The binder covers a largely nonpolar patch on a TIGR04076 family protein from Eubacteriales, where aromatic and aliphatic side chains from helices and loops lie beside a strand and a few polar residues. The binder is an 84-residue helical minibinder that meets this surface mainly through its first two helices. All structures and binding outcomes described here are computed predictions, not measurements.

Target sequence: MENVIIEVIESKCSHYKAGDKIYIKDALIDMDKTENVCIMALQSFFPFIFATRKGVTPEQMGFGERLLVQCPDYCAPVVFEIKKII

Starting binder sequence: NEEERDERNAILLLKELFVQFAMRVRRTSSKKEKKELAKRLIKGSKSLMEIYNGPKARKKADLMIKELKKFLKTGKISFSFLFQ

The two are predicted to dock like this:
């Protein structure tokens, strides 16, 4: 079972603060552990969830060591880190 | 089914990678850094095509690489290839 964690690294948005987490368990959001998911941010990290579950590394996608993904809200951006949980 | 899903996912990933690239380019003032971002994405796109299999995904990656090479010469970003 491949699980993914999405962590807020920095936030200009009132809906998130640094350290907030979104938990993906298999193909589902783990609602028991996840406080809230912004639907606008979802489109940005959605494809990275599938890539991460398949074992694609940040380097293989042209990132450095960390998969840092920004939400589309230019004026109040949130930066997420996406990682596989082993 | 699985191959078709993988190809669809690869196309979505390539599109979002370009969107992420465009956002990062707009947030930096350094021409050198913008060029490095583009070069990294070209390399990443080639690496992804060793992992993902499919003619549609390969075509999209080739279009994106062509667009990134244009960016290296002109400094201009075009999203038109995303809709091809």
């Amino acid at each position: 079972m491949e699980n993914v964690i999405i962590e807020v690294i920095e936030s200009k948005c009132s809906h998130y603060k640094a350290g907030d987490k979104i938990y993906i368990k298999d193909a589902l959001i783990d609602m028991d552990k996840t406080e809230n998911v912004c639907i606008m941010a979802l489109q940005s990290f959605f494809p990275f969830i599938f890539a991460t579950r398949k074992g694609v590394t940040p380097e293989q996608m042209g990132f450095g060591e960390r998969l840092l993904v920004q939400c589309p809200d230019y004026c109040a951006p949130v930066v997420f880190e996406i990682k596989k949980i082993i | 089914n699985e191959e078709e899903r993988d190809e669809r996912n690869a196309i979505l990933l390539l599109k979002e990678l370009f969107v992420q690239f465009a956002m990062r380019v707009r947030r930096t003032s350094s021409k050198k850094e913008k060029k490095e971002l583009a070069k990294r994405l070209i390399k990443g796109s080639k690496s992804l095509m060793e992992i993902y299999n499919g003619p549609k995904a390969r075509k999209k990656a080739d279009l994106m690489i062509k667009e990134l090479k244009k960016f290296l010469k002109t400094g201009k970003i075009s999203f038109s290839f995303l809709f091809q």

Each round applies one or more swaps to the reference, the best binder so far, beginning with the starting design.

## Round 1: Q20K/R27N/R40F/L41E

The binder carrying Q20K/R27N/R40F/L41E is predicted to underperform the reference by a wide margin. In the reference, Q20 on helix 1 rests against target F48 and V69 and hydrogen bonds to the backbone of target Q70, a residue also hydrogen bonded by binder R27. R40 and L41 on helix 2 only graze the target. The variant cannot be placed reliably, so lost hydrogen bonds are only a possible cause, and no single swap can be blamed.

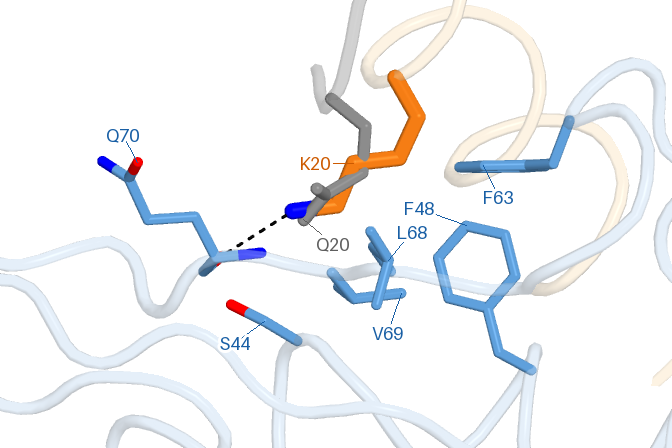
Q20K is shown with the old side chain in gray, the new one in orange, and target residues including F48, V69 and Q70 in blue. In every panel, a dashed line is a polar contact in that particular model; the text counts only contacts that most of the models share.

## Round 2: L13F

If L13F is introduced, binding is expected to suffer. Both side chains reach from helix 1 to target P47, F48, A51 and M61. Elsewhere, binder E16 gains a hydrogen bond to target S44, while binder S47 loses target Q60. The contacts offer no clear explanation, though a rigid ring may fit this nonpolar site less comfortably than leucine.

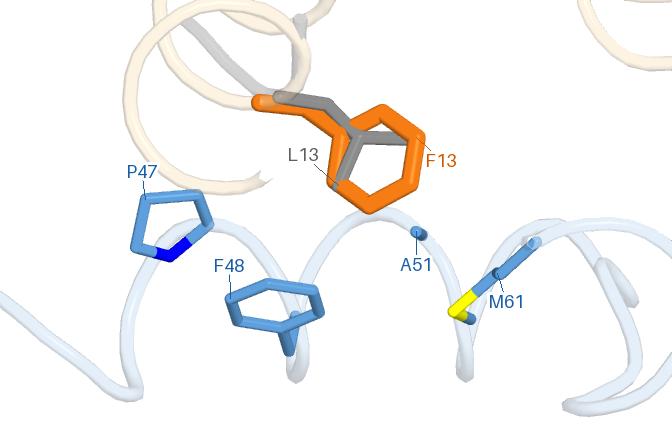
L13F is shown with target P47, F48, A51 and M61.

## Round 3: L12E/G44P/S47G

As a variant of the reference, L12E/G44P/S47G is a weaker binder in the prediction. Glutamate keeps little of the contact that L12 makes with target P47, and glycine keeps little of that between S47 and target Q60. A charge is a poor partner for the target's proline ring, and the new proline and glycine could destabilize helix 2, but these effects are not separated.

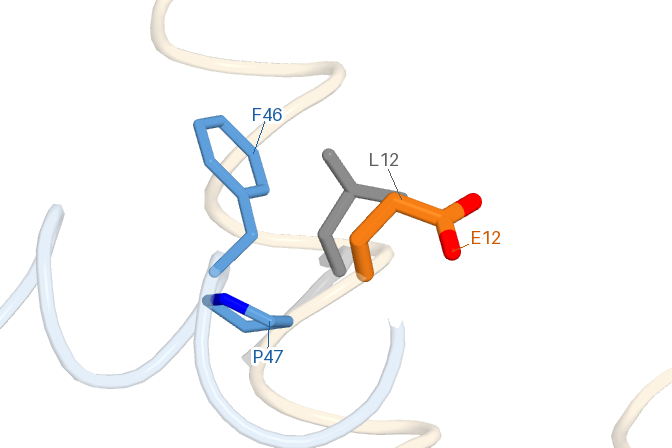
L12E is shown with target F46 and P47.

## Round 4: D6Q/N9M/L13M/E16Y

D6Q/N9M/L13M/E16Y greatly weakens predicted binding. These positions form one stripe along helix 1: D6 makes a salt bridge with target K54, N9 lies against target F50, and L13 and E16 cover target P47 and F48. No dependable bound arrangement emerges for the variant. Removing the charges while reshaping the stripe plausibly spoils its fit.

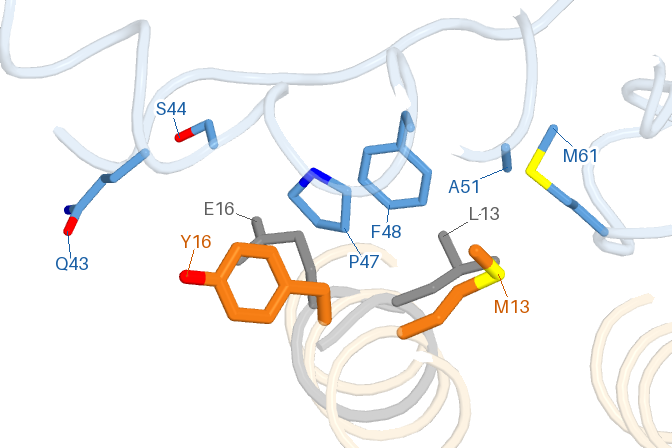
E16Y and L13M are shown with target residues including S44, P47, F48 and M61.

## Round 5: Y52F

The binder carrying Y52F is predicted to outperform the reference. In the loop after helix 2, tyrosine leans on target K54, whereas phenylalanine also reaches target F50 and V56. Losing the hydroxyl probably lets the ring settle into these nonpolar surroundings. Helix 1 gains as well: E2 forms a salt bridge with target K54, D6 meets target F50, and N9 meets target F46. This variant becomes the reference.

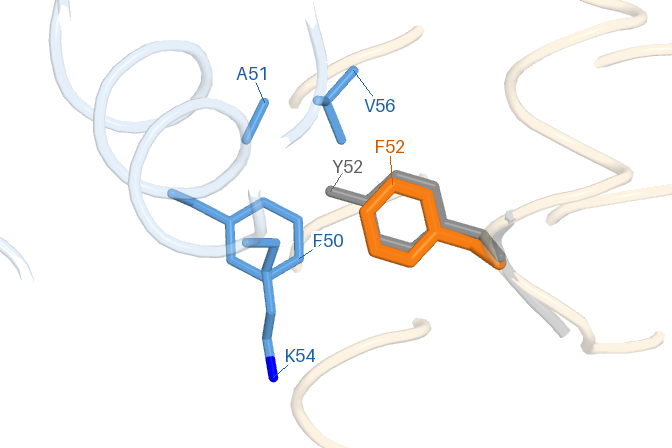
Y52F is shown with target F50, A51, K54 and V56.

## Round 6: R24A

If R24A is introduced, essentially no change in binding is expected. R24 on helix 1 donates a hydrogen bond to the backbone of target L68, while alanine makes no lasting contact. That bond appears dispensable in this setting. The reference keeps R24.

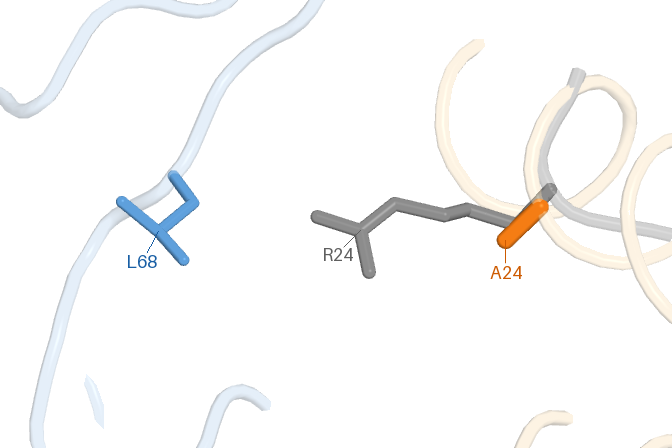
R24A is shown with target L68.

## Round 7: E16T

As a variant of the reference, E16T is modelled as a much weaker binder. E16 on helix 1 hydrogen bonds to target S44 and lies along target S44, P47 and F48. Threonine keeps P47 and F48 but loses S44 entirely, and the salt bridge from binder E2 to target K54 also disappears. The short, branched side chain probably lacks the necessary reach, and it is generally less suited to a helix.

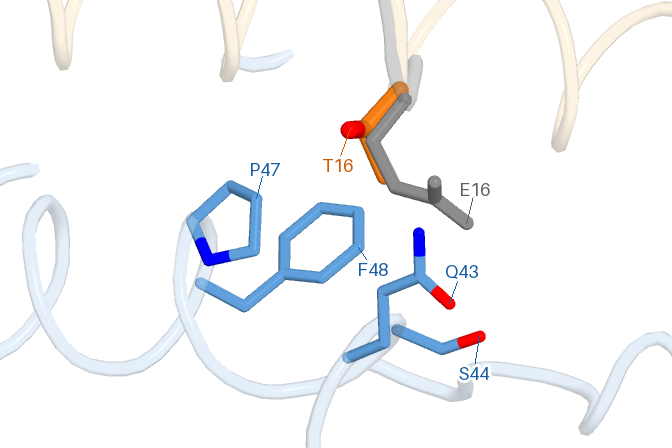
E16T is shown with target Q43, S44, P47 and F48.

## Round 8: D6M/A10M/R27Y/L48M

D6M/A10M/R27Y/L48M sharply weakens computed binding. M6 and Y27 still touch the target, but the salt bridge to target K54 and the hydrogen bond to target Q70 are gone from these positions. M10 stays peripheral, and M48 on helix 2 adds target V56 while binder I51 loses it. The result suggests that nonpolar bulk does not replace the polar links at either end of helix 1.

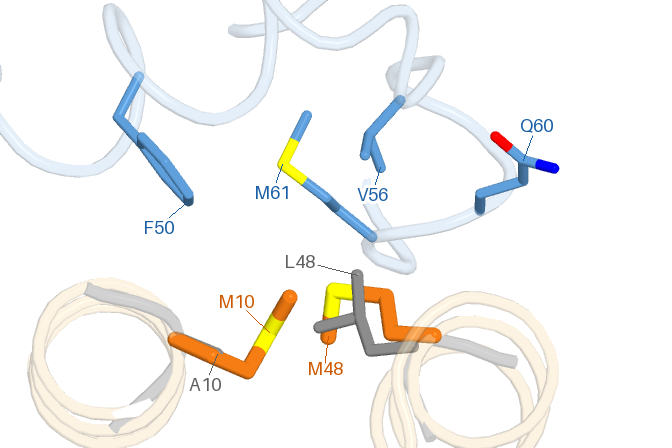
L48M and A10M are shown with target F50, V56, Q60 and M61.

## Round 9: D6L/L12S/R27F/F52M

The binder carrying D6L/L12S/R27F/F52M is predicted to fall far short of the reference. Positions 6 and 27 again lose their polar links to target K54 and Q70. Serine gives up the contact of L12 with target F46, and M52 retains target F50 but not K54 or V56. Polar pairing and nonpolar coverage shrink together, and either could account for the drop.

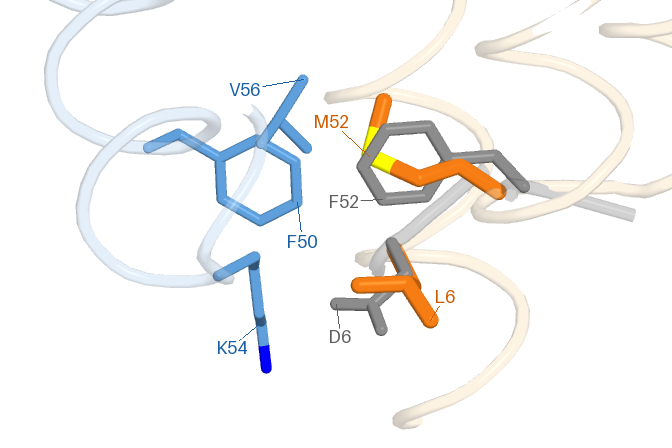
F52M and D6L are shown with target F50, K54 and V56.

## Round 10: N9D

If N9D is introduced, the prediction is impaired binding. N9 on helix 1 touches target F46 and F50, while aspartate keeps only F50, and binder D6 loses its own contact with that ring. Because asparagine and aspartate are nearly the same size, the likely cause is the new negative charge, close to aromatic faces and one turn from D6.

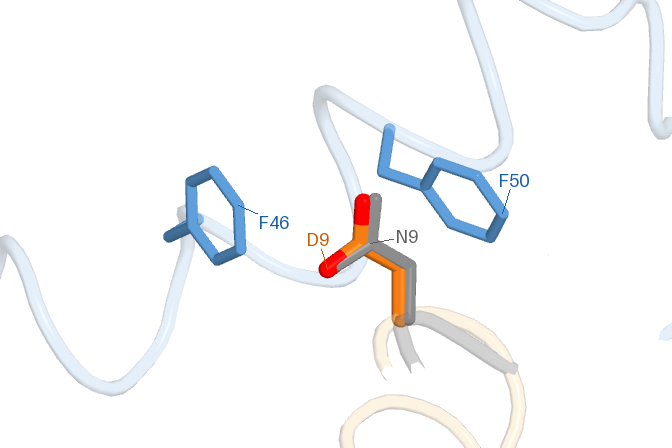
N9D is shown with target F46 and F50.

## Round 11: L12M/Q20V/R27A

As a variant of the reference, L12M/Q20V/R27A is expected to be a far weaker binder. Its position on the target is too uncertain for contacts to be read. In the reference, L12 touches target F46, while Q20 and R27 hydrogen bond to target Q70, which valine and alanine side chains cannot do. Round 1 also replaces this pair with the same result, suggesting that it helps position helix 1.

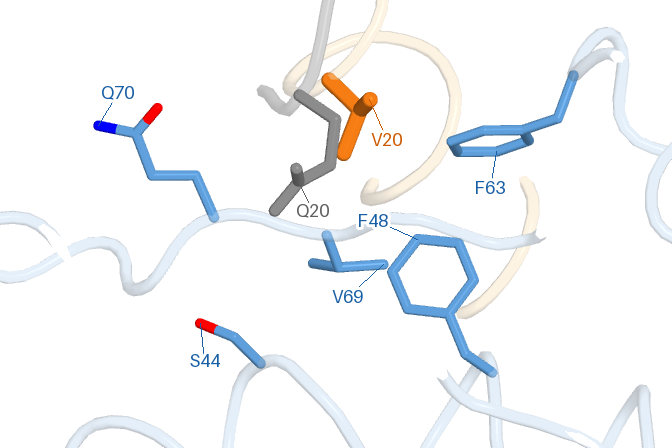
Q20V is shown with target residues including F48, F63, V69 and Q70.

## Round 12: K70A

K70A has no appreciable effect on predicted binding. Binder position 70 lies on helix 3, where neither lysine nor alanine engages the target, consistent with a neutral result. The swap is not carried forward.

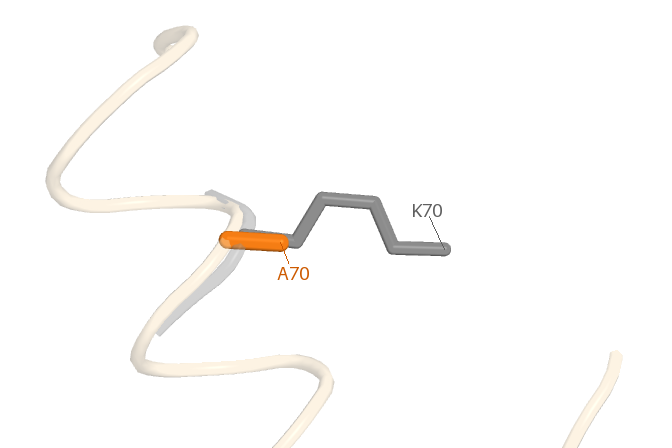
Binder K70A is shown, with no target residue close enough to draw.

## Round 13: N1S/L17A/S45A/F83N

The binder carrying N1S/L17A/S45A/F83N outperforms the reference in modelled binding. Only position 17, on helix 1, touches the target: leucine sits against target F48 and F63, which alanine merely brushes. Binder Q20 now reaches target F63, while binder L13 loses target M61. A smaller residue may let the helix settle differently, but the other swaps could also contribute. All four enter the reference.

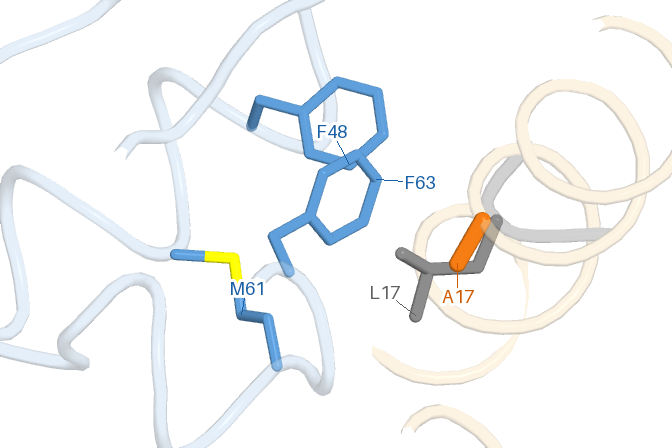
L17A is shown with target F48, M61 and F63.

## Round 14: V19K/M49R/K66A

If V19K/M49R/K66A is introduced, binding is expected to improve. These positions, on helices 1, 2 and 3 respectively, make no persistent contact with the target before or after. Nevertheless, binder A17 now rests on target F63, and binder S47 hydrogen bonds to the backbone of target Q60. The benefit seems indirect, perhaps through the arrangement of the helices. This variant becomes the reference.

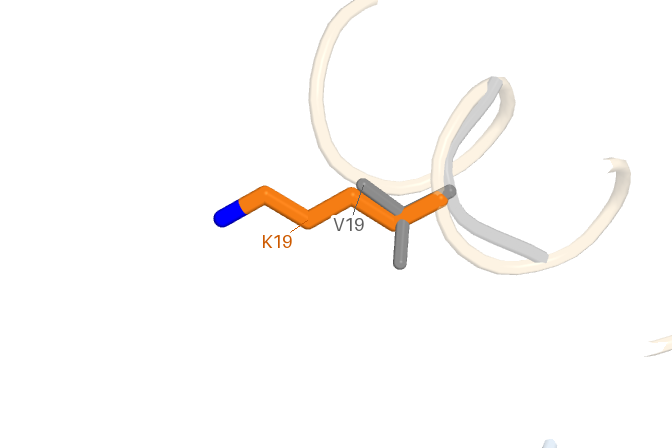
V19K is shown, with no target residue near enough to appear.

## Round 15: K19T/A22V/R24A/R26Y

As a variant of the reference, K19T/A22V/R24A/R26Y is predicted to be a weaker binder. R24A removes a contact with target F63 and the hydrogen bond to target L68, and R26Y ends a faint contact with target Y74. R24A alone is neutral in round 6, so either the arginine matters more now that it touches F63, or the other swaps are costly. T19 and V22 stay off the target, but their branched side chains could destabilize helix 1.

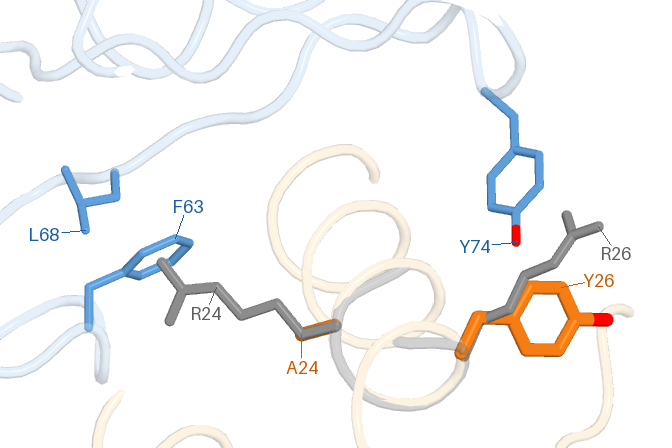
R24A and R26Y are shown with target F63, L68 and Y74.

## Round 16: D6G/N9W/E16Y/R26S

D6G/N9W/E16Y/R26S severely weakens predicted binding. Glycine loses the hold of D6 on target F50 and K54, and Y16 lies against target F46, P47 and F48 without the hydrogen bond to target S44. W9 meets the same rings as asparagine, and S26 makes no regular contact. The added aromatic surface apparently fails to offset the lost polar interactions.

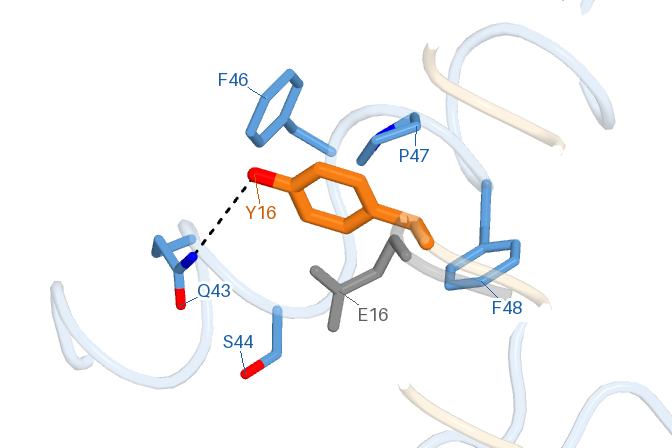
E16Y is shown with target Q43, S44, F46, P47 and F48.

## The resulting design and what the target favors

The best design is the reference from round 14. It carries N1S/L17A/V19K/S45A/M49R/Y52F/K66A/F83N and is predicted to bind far better than the starting binder.

Final binder sequence: SEEERDERNAILLLKEAFKQFAMRVRRTSSKKEKKELAKRLIKGAKSLREIFNGPKARKKADLMIAELKKFLKTGKISFSFLNQ

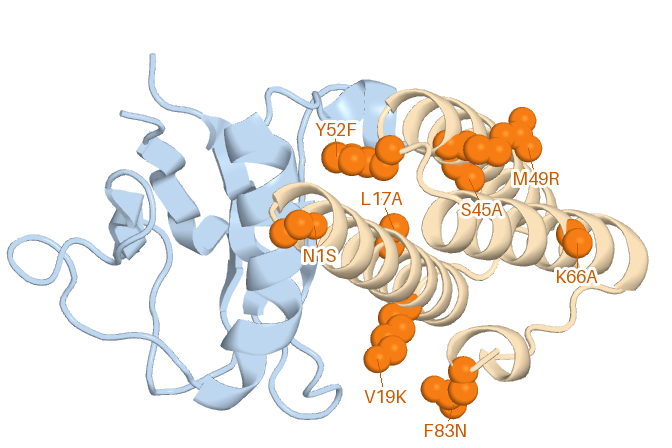
The whole final complex is shown with the target in pale blue, the binder in pale orange, and side chains that differ from the start as orange spheres.

The predictions favor a first helix with a moderately sized nonpolar center and polar anchors along its length. L12 and L13 cover target F46, P47, F48 and A51, with leucine preferred over phenylalanine at position 13. Single swaps also favor glutamate over threonine at position 16, where it reaches target S44, and neutral asparagine over aspartate at position 9. D6 pairs with target K54, and Q20 and R27 hydrogen bond to target Q70, although the evidence for keeping these three comes only from combined swaps. A small alanine is accommodated at position 17, and the value of R24 is uncertain.

Alongside this helix, S47, L48 and I51 cover target Q60, M61 and V56, and R40 meets target G62 and F63. At position 52, the predictions favor an aromatic ring without a hydroxyl, facing target F50 and V56. They disfavor trading the polar anchors for hydrophobic bulk, placing new negative charge beside the target's nonpolar rings and, more tentatively, putting proline, glycine or beta-branched replacements into the two binding helices.